Researcher: The target is a C2 domain-containing protein from Lamiales, possibly just one domain of it: MECRIFEITLISANDLEAFRRLCRTKVYATVSIGGAHEKRTPTDRHGEANPAWNYKMRFTLRESMVRHCNTMLVVKLFGRRRFGWDRYIGEVHTPLKELFDYAASSGGSAILGLPVMKGCVASQGGVRFSYRFGDKIVIDKLLLAESVGGWIQC

The starting design is an 80-residue minibinder: NPEVQNLLSLMKFFVRQGPGQKDNMDFMYRQIKKQYKKLMKDPNVSKEDKKELKKMYKKAKKHRKKMEKEYKKLEKEAAQ

Here is the predicted structure of the unmutated complex.
């Protein structure tokens, strides 16, 4: 089974002022790929509308997810509440294949700032992140099935 | 049309970007160009929407050219 590592560093978000009720709001982000298990940043306690995390996440992805399907990278932003559900702010979404193709043409990595979307409309704010794809690796399916945990983001 | 609104929003965000983010300019322009070509060929997109897309796409093209010139100036200054 062919896989590769995808690393993403969630650097910051900016200009979330379209959500004026975010004053004093403590913001975190989640990242998912292809609807898989989410990973979460720590909560930024001080940045309010301009949170900063500089938080690295790693995903081991099947090569087929990267190249041959419409796998989406989704970054969601939430404002933390003391009671009730956390407040959804918006999200960035982009096809993973587009990130892969661009990185392949630009030295293997890139730094992007993409708009925060709510519905089909971009707000004024954006999310900055850096990312890279590792080399293709071959994982023995039998050995993987025998490993404790047995979970791959592929 | 949600796809038209999405592309218009993306182009508005794009024209606010500066030259110091070359990767961002290259990546976003590639996506804008792909989606623009797709929607201009789509018979379900109204003539009014296509007119608005053309207007914004012209602005995005001008912005892209301006930013490329400014980026080249920054590279030249950094090499000196």
């Amino acid at each position: 089974m062919e896989c590769r590592i995808f690393e993403i560093t969630l650097i910051s978000a900016n200009d979330l002022e379209a959500f004026r009720r975010l004053c004093r709001t403590k913001v975190y982000a989640t990242v998912s790929i292809g609807g898989a298990h989410e990973k979460r940043t720590p909560t930024d306690r001080h940045g309010e509308a301009n949170p900063a995390w500089n938080y690295k996440m790693r995903f081991t992805l099947r090569e087929s997810m990267v190249r041959h399907c419409n796998t989406m990278l989704v970054v969601k932003l939430f404002g933390r509440r003391r009671f009730g559900w956390d407040r959804y702010i918006g999200e960035v979404h982009t096809p993973l294949k587009e990130l892969f193709d661009y990185a392949a043409s630009s030295g293997g990595s890139a730094i992007l700032g993409l708009p925060v979307m709510k519905g089909c409309v971009a707000s004024q704010g954006g999310v900055r992140f850096s990312y890279r794809f590792g080399d293709k690796i071959v994982i023995d399916k039998l050995l993987l099935a025998e490993s404790v945990g047995g979970w791959i983001q592929c | 049309n949600p796809e038209v609104q999405n592309l218009l929003s993306l182009m508005k965000f794009f024209v606010r970007q500066g030259p110091g983010q070359k990767d961002n300019m290259d990546f976003m322009y590639r996506q804008i160009k792909k989606q623009y070509k797709k929607l201009m060929k789509d018979p379900n997109v109204s003539k009014e929407d296509k007119k608005e897309l053309k207007k914004m796409y012209k602005k995005a093209k001008k912005h892209r050219k301006k930013m490329e010139k400014e980026y080249k100036k920054l590279e030249k200054e950094a090499a000196q």

Where do they meet?

Modeller: The binder's first helix runs past target P115, C120 and A122. Its second lies against a target helix bearing E98, L99 and Y102 and a strand bearing L112, G113 and L114, with binder F27 between them. Nothing here is measured: every statement about binding is inferred from predicted structures.

Researcher: What happens when the binder takes P2R and K34Y?

Modeller: It is predicted to bind far worse. P2, in the first helix, rests against target C120, and K34, in the second, forms a salt bridge with target E98. Tyrosine cannot keep that charge pairing, but the mutant has no reliable placement, so neither change can be singled out.

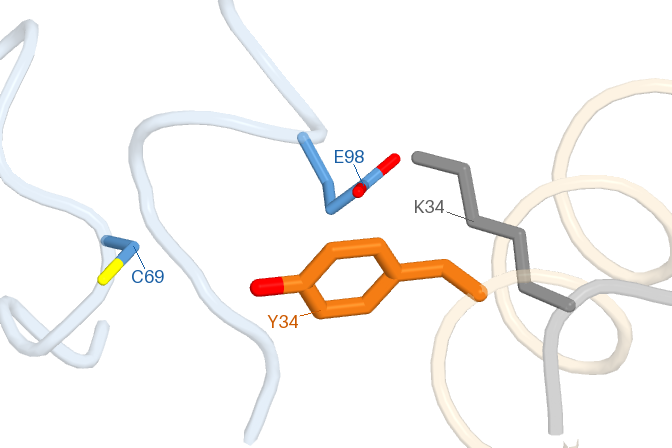
K34Y near target C69 and E98, with the old side chain gray, the new one orange and target residues blue. The close-ups each come from a single predicted structure, whose polar contacts are dashed; only those that persist from model to model count as bonds in the text.

Researcher: And K34Y with Q31L, one turn earlier?

Modeller: Computed binding goes up sharply. Q31 hydrogen-bonds to target E98, whereas L31 nestles against T94 and E98. Y34 gives up the salt bridge but hydrogen-bonds to the target's C69 backbone and lies against P95 and E98. Binder R30 now pairs with E98, so the design plausibly gains nonpolar contact while keeping that charge satisfied. Both changes carry forward into the best design so far.

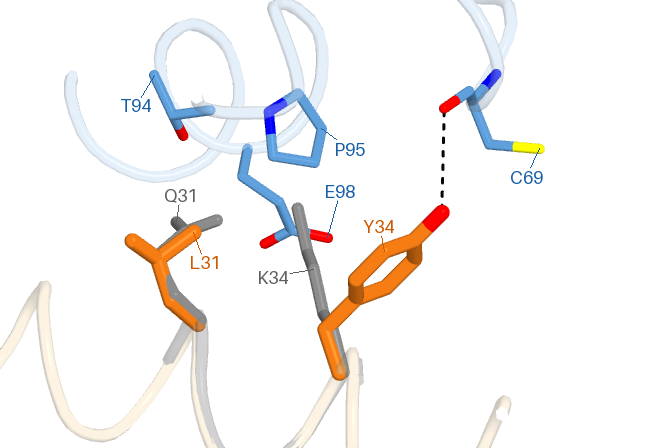
K34Y and Q31L with target C69, T94, P95 and E98, the old binder overlaid on the new pose.

Researcher: What about N6G, S9A and N24Q?

Modeller: Predicted binding is greatly reduced, and the mutant's position is uncertain. S9, in the first helix, and N24, in the second, hydrogen-bond to the target backbone at A122 and G113. Alanine has no hydroxyl, glutamine may overreach, and glycine at the lightly engaged position 6 may loosen the helix. Any of these could contribute.

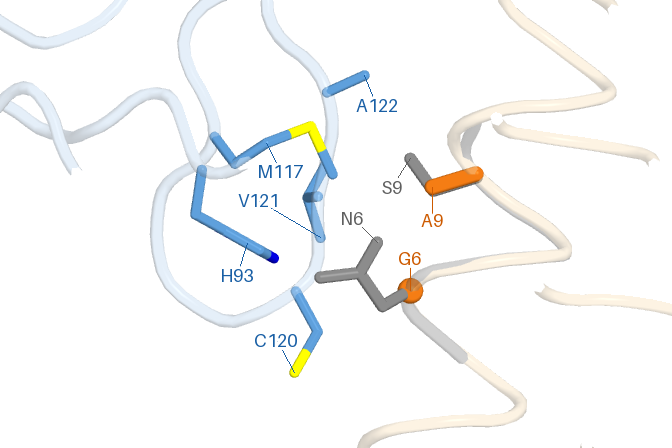
S9A and N6G near target H93, M117, C120, V121 and A122, the mutant overlaid on the earlier pose.

Researcher: Suppose the second helix takes D23A, D26P and L31M.

Modeller: That is a much poorer predicted binder, with no dependable docking. D23 and D26 both touch target Y102, and alanine cannot make D23's hydrogen bond to it. Proline tends to disrupt a helix, and methionine is floppier than the leucine beside target T94. Their effects cannot be separated.

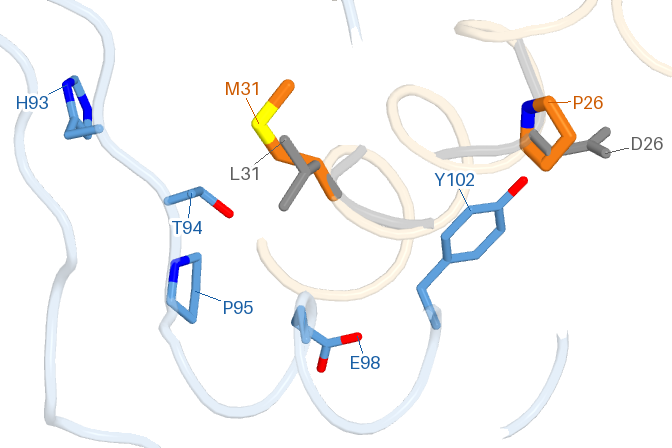
L31M and D26P near target T94, P95, E98 and Y102, the mutant overlaid on the earlier pose.

Researcher: How do N6A, L10I and F13N fare in the first helix?

Modeller: Predicted binding is essentially unchanged. A6 touches target C120, and I10 meets M117 where leucine only brushes P115. N13 trades phenylalanine's contact with target P115 and A122 for a hydrogen bond to the S123 backbone. Gains and losses may cancel, and nothing is kept.

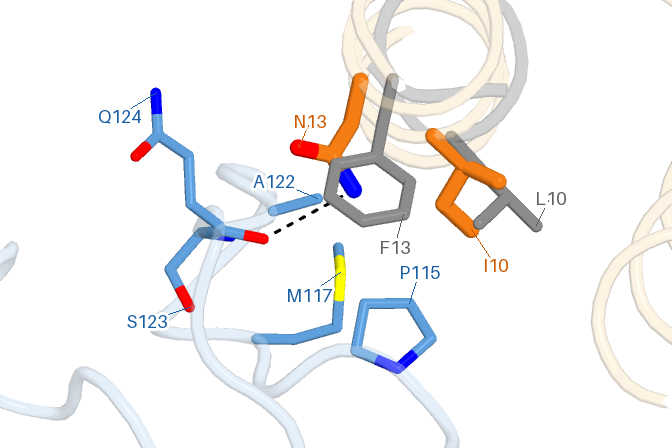
F13N and L10I with target P115, M117, A122, S123 and Q124.

Researcher: And P2S, N6E and N24Y?

Modeller: Computed binding stays about level, so these are not kept either. Position 2 still only grazes target C120. E6 hydrogen-bonds to target H93 and lies along M117 and C120. Y24 stays against target G113 but loses the backbone hydrogen bond, and binder D23 loses its bond to target Y102, perhaps offsetting what E6 adds.

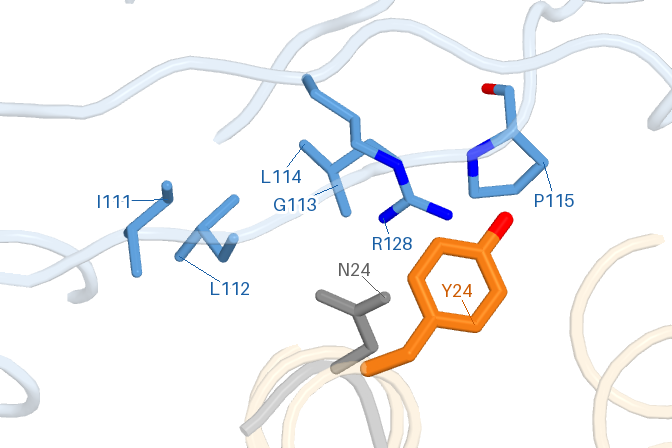
N24Y beside the target strand from I111 to P115, with R128.

Researcher: What do D23I and F27L do?

Modeller: The mutant is predicted to bind far more weakly, and no trustworthy pose emerges. F27 fills a largely hydrophobic pocket formed by target E98, L99, Y102, L112 and L114, which the shorter leucine may fill poorly. Isoleucine also cannot replace D23's hydrogen bond to target Y102.

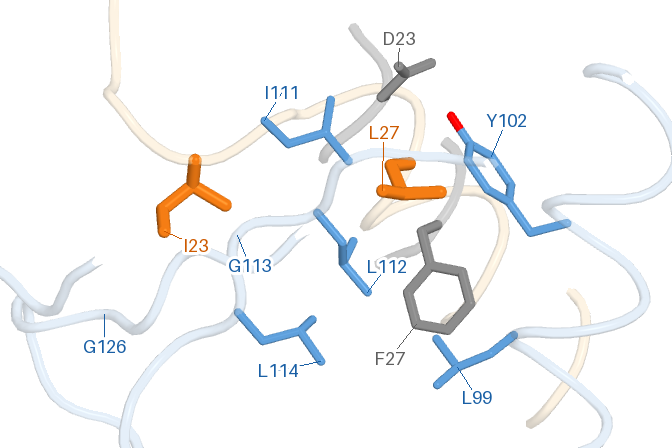
F27L and D23I with target L99, Y102, I111, L112, G113 and L114.

Researcher: What if N6E and N24Y come with R30K?

Modeller: Computed binding drops steeply, leaving the placement unresolved. R30, in the second helix, forms the salt bridge with target E98 and leans on Y102. Lysine keeps the charge but lacks arginine's broad, flat tip. N6E and N24Y are tolerated alongside P2S, so R30K is the likeliest cause, though it is not isolated.

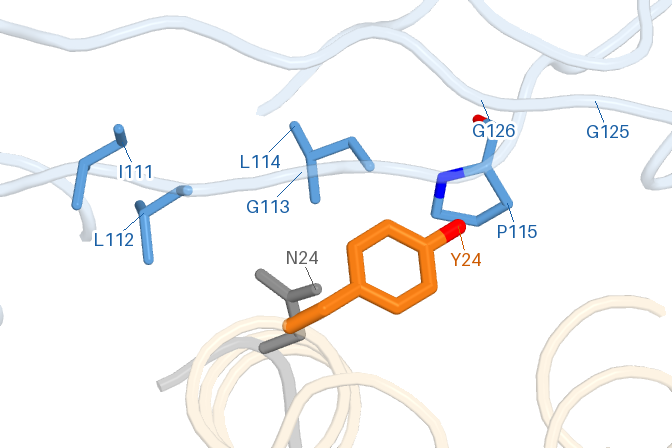
N24Y near target I111 to P115, G125 and G126.

Researcher: And N6E alone?

Modeller: It is predicted to bind better. Asparagine only skims target H93, M117 and C120, whereas the longer glutamate hydrogen-bonds to H93 and settles against the other two. That extra reach probably explains the gain. Binder Q21 also picks up a hydrogen bond to target R128. This mutant becomes the best design so far.

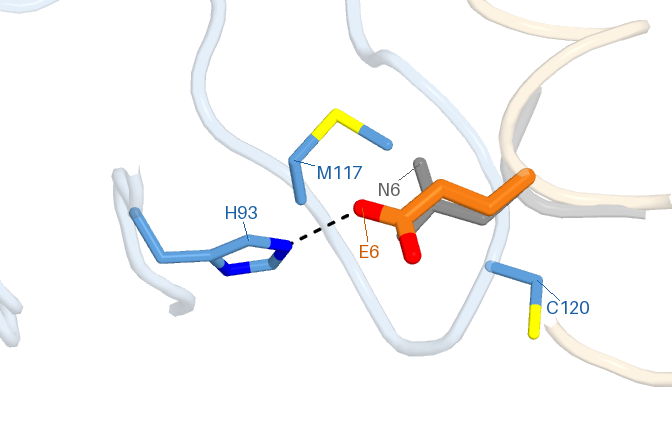
N6E with target H93, M117 and C120.

Researcher: How about Q5R, D26N and M28L?

Modeller: Computed binding goes down. R5, in the first helix, has less contact with target C120 than glutamine does, and N26 eases away from target Y102. L28, in the second helix, meets target P115 just as methionine does. The bond from binder Q21 to target R128 also disappears, so several small losses may add up.

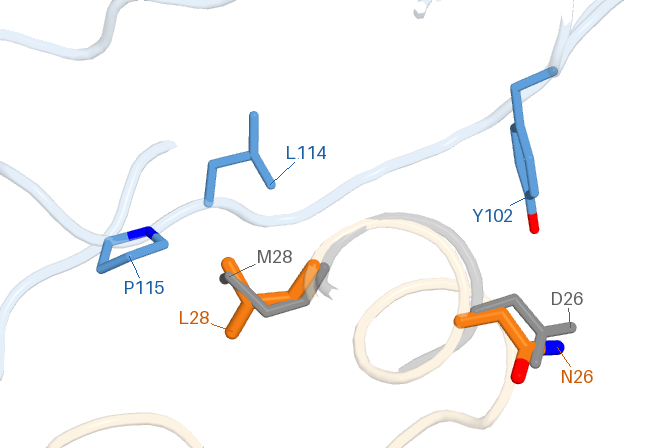
M28L and D26N with target Y102, L114 and P115.

Researcher: What comes of D26P with F27L?

Modeller: The mutant is predicted to bind much worse. P26 still touches target Y102, but L27 loses target E98 and L114 and reaches Y131 instead. The whole binder shifts, pulling E6 off target M117 and C120 and breaking S9's bond to the A122 backbone. A distorted helix, an underfilled pocket or both could be responsible.

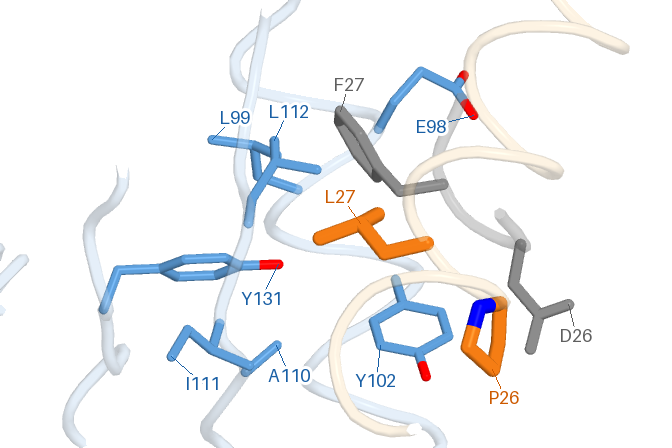
F27L and D26P with target E98, L99, Y102, L112 and Y131.

Researcher: And Q21S, in the loop between those helices?

Modeller: Predicted binding is reduced. Q21 hydrogen-bonds to target R128, while serine makes no lasting contact, presumably because it is too short. Binder R30 also loses touch with target Y102. As a lone change, it shows that this loop position matters to the prediction.

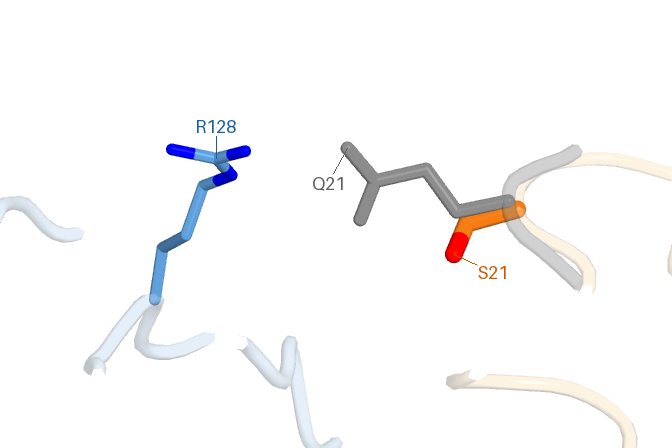
Q21S with target R128.

Researcher: What about P2R and R16Q?

Modeller: Predicted binding is about the same, and neither is kept. R2 sits closer against target C120 than proline does, while position 16, in the first helix, has no persistent contact with either side chain. Since P2R is tolerated here and K34Y works with Q31L, their poor predicted binding together seems to depend on context. The contacts don't explain it.

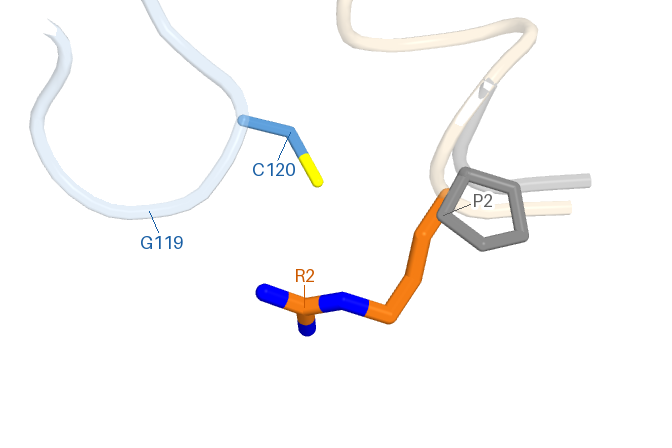
P2R with target G119 and C120.

Researcher: How does the binder take D26G and L31F?

Modeller: It is a far poorer predicted binder, with no convincing position on the target. Glycine removes the side chain that touches target Y102 and favors helices poorly. Phenylalanine may be too bulky for leucine's place against target T94 and E98. Either could be the cause.

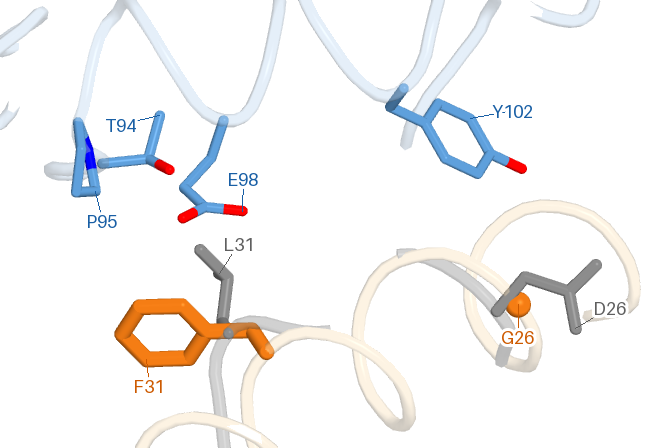
L31F and D26G near target T94, P95, E98 and Y102.

Researcher: And Q5R by itself?

Modeller: Computed binding holds steady, and Q5 stays. Both long side chains lie against target C120, and the added charge finds no partner. That suggests the earlier decline with Q5R, D26N and M28L owes more to the latter two, or to the combination.

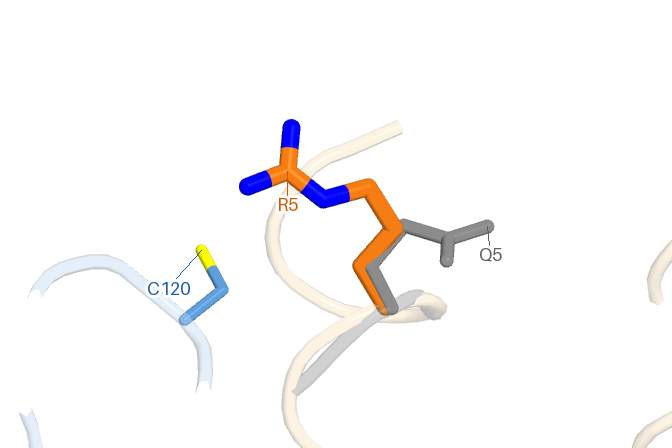
Q5R with target C120.

Researcher: What happens with F13L and N24F?

Modeller: The mutant is predicted to bind more weakly. L13 keeps target P115 and A122 and adds Q124. F24 spreads over target G113, L114 and P115 but cannot hydrogen-bond to the backbone. Binder D23 loses target Y102, and binder Q21 loses its bond to R128. Extra hydrophobic contact apparently fails to repay those polar losses.

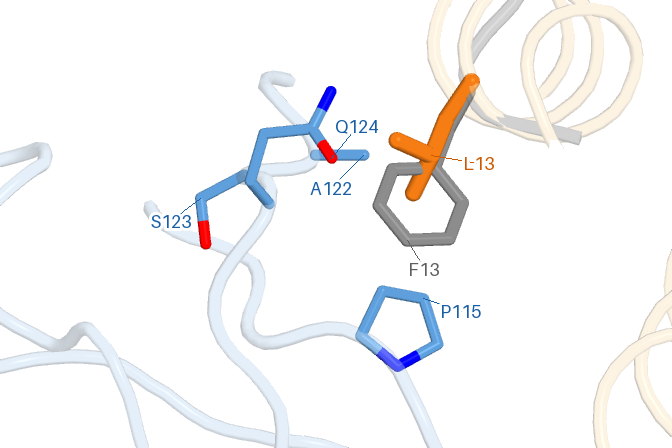
F13L with target P115, A122, S123 and Q124.

Researcher: And F13L with D26R and F27M?

Modeller: Predicted binding is effectively unchanged, so none is adopted. L13 still meets target P115 and A122, and R26 rests on Y102. M27 reaches the same pocket residues as phenylalanine, suggesting that a long, flexible side chain can substitute for the ring. With F13L tolerated here, N24F looks the likelier reason for the previous decline.

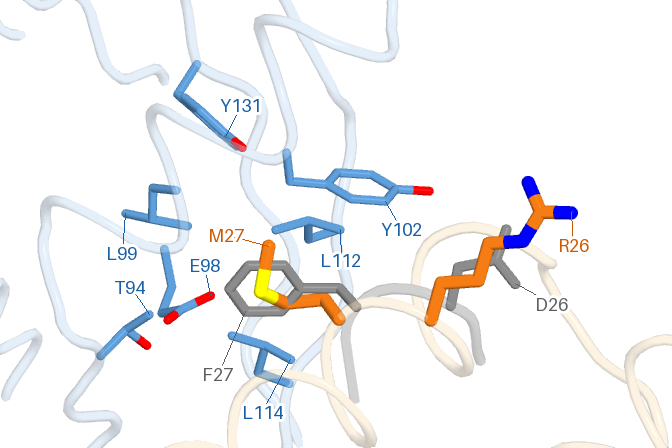
F27M and D26R with target E98, L99, Y102, L112 and L114.

Researcher: What about Q21E, F27Y and D42S?

Modeller: Predicted binding is improved, and all three carry forward. Y27 keeps phenylalanine's pocket contacts, and it adds hydrogen bonds to target T94 and the L99 backbone. E21 only grazes target R128, despite their opposite charges, and loop position 42 stays clear of the target. F27Y is therefore the most plausible source of the gain, although it is not isolated.

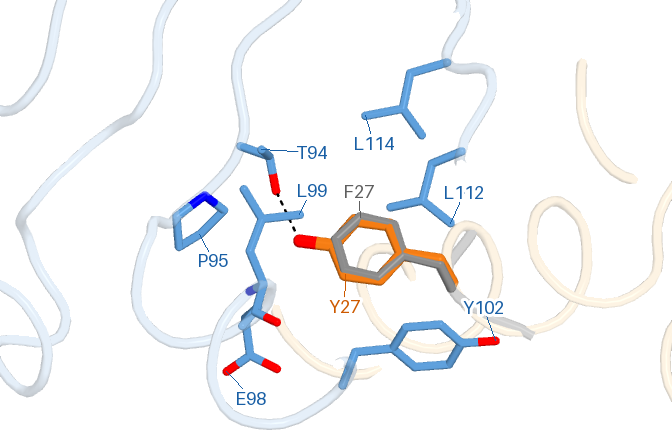
F27Y with target T94, P95, E98, L99, Y102, L112 and L114.

Researcher: Which design is best overall?

Modeller: That last mutant, carrying N6E, Q21E, F27Y, Q31L, K34Y and D42S. It is predicted to bind far better than the starting design, with a confidently modelled interface: NPEVQELLSLMKFFVRQGPGEKDNMDYMYRLIKYQYKKLMKSPNVSKEDKKELKKMYKKAKKHRKKMEKEYKKLEKEAAQ

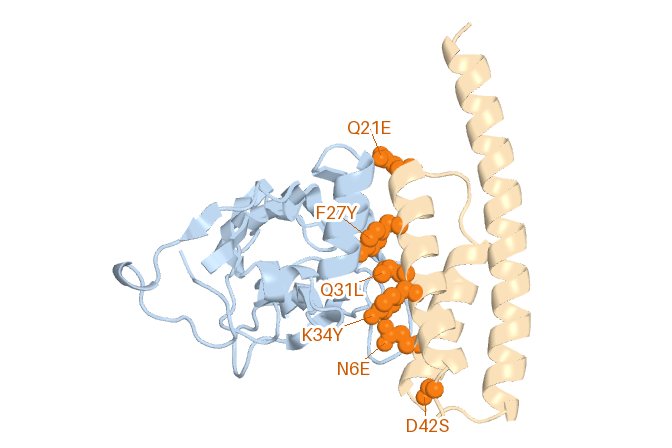
The final complex, with the target pale blue, the binder pale orange and side chains that differ from the start as orange spheres.

Researcher: So what does this target want from a binder?

Modeller: The predictions favor an interface centered on the binder's second helix. Position 27 needs to fill the pocket among target L99, Y102, L112 and L114. Phenylalanine and methionine serve, and tyrosine adds hydrogen bonds. Leucine at 31 and tyrosine at 34 together cover target T94, P95 and E98, with arginine at 30 answering E98's charge. Short polar side chains suit 23 and 24, where they bond to target Y102 and the G113 backbone.

In the first helix, glutamate at 6 reaches target H93, and serine at 9 bonds to the A122 backbone. Positions 2, 5, 13 and 16 appear more forgiving. In the loop, glutamine at 21 does better than serine, and glutamate is compatible with the best design.

The predictions argue against that serine most directly. They also caution against proline or glycine at 26, leucine at 27, lysine at 30, phenylalanine at 31 and larger side chains at 24, though each of those appears only alongside other changes.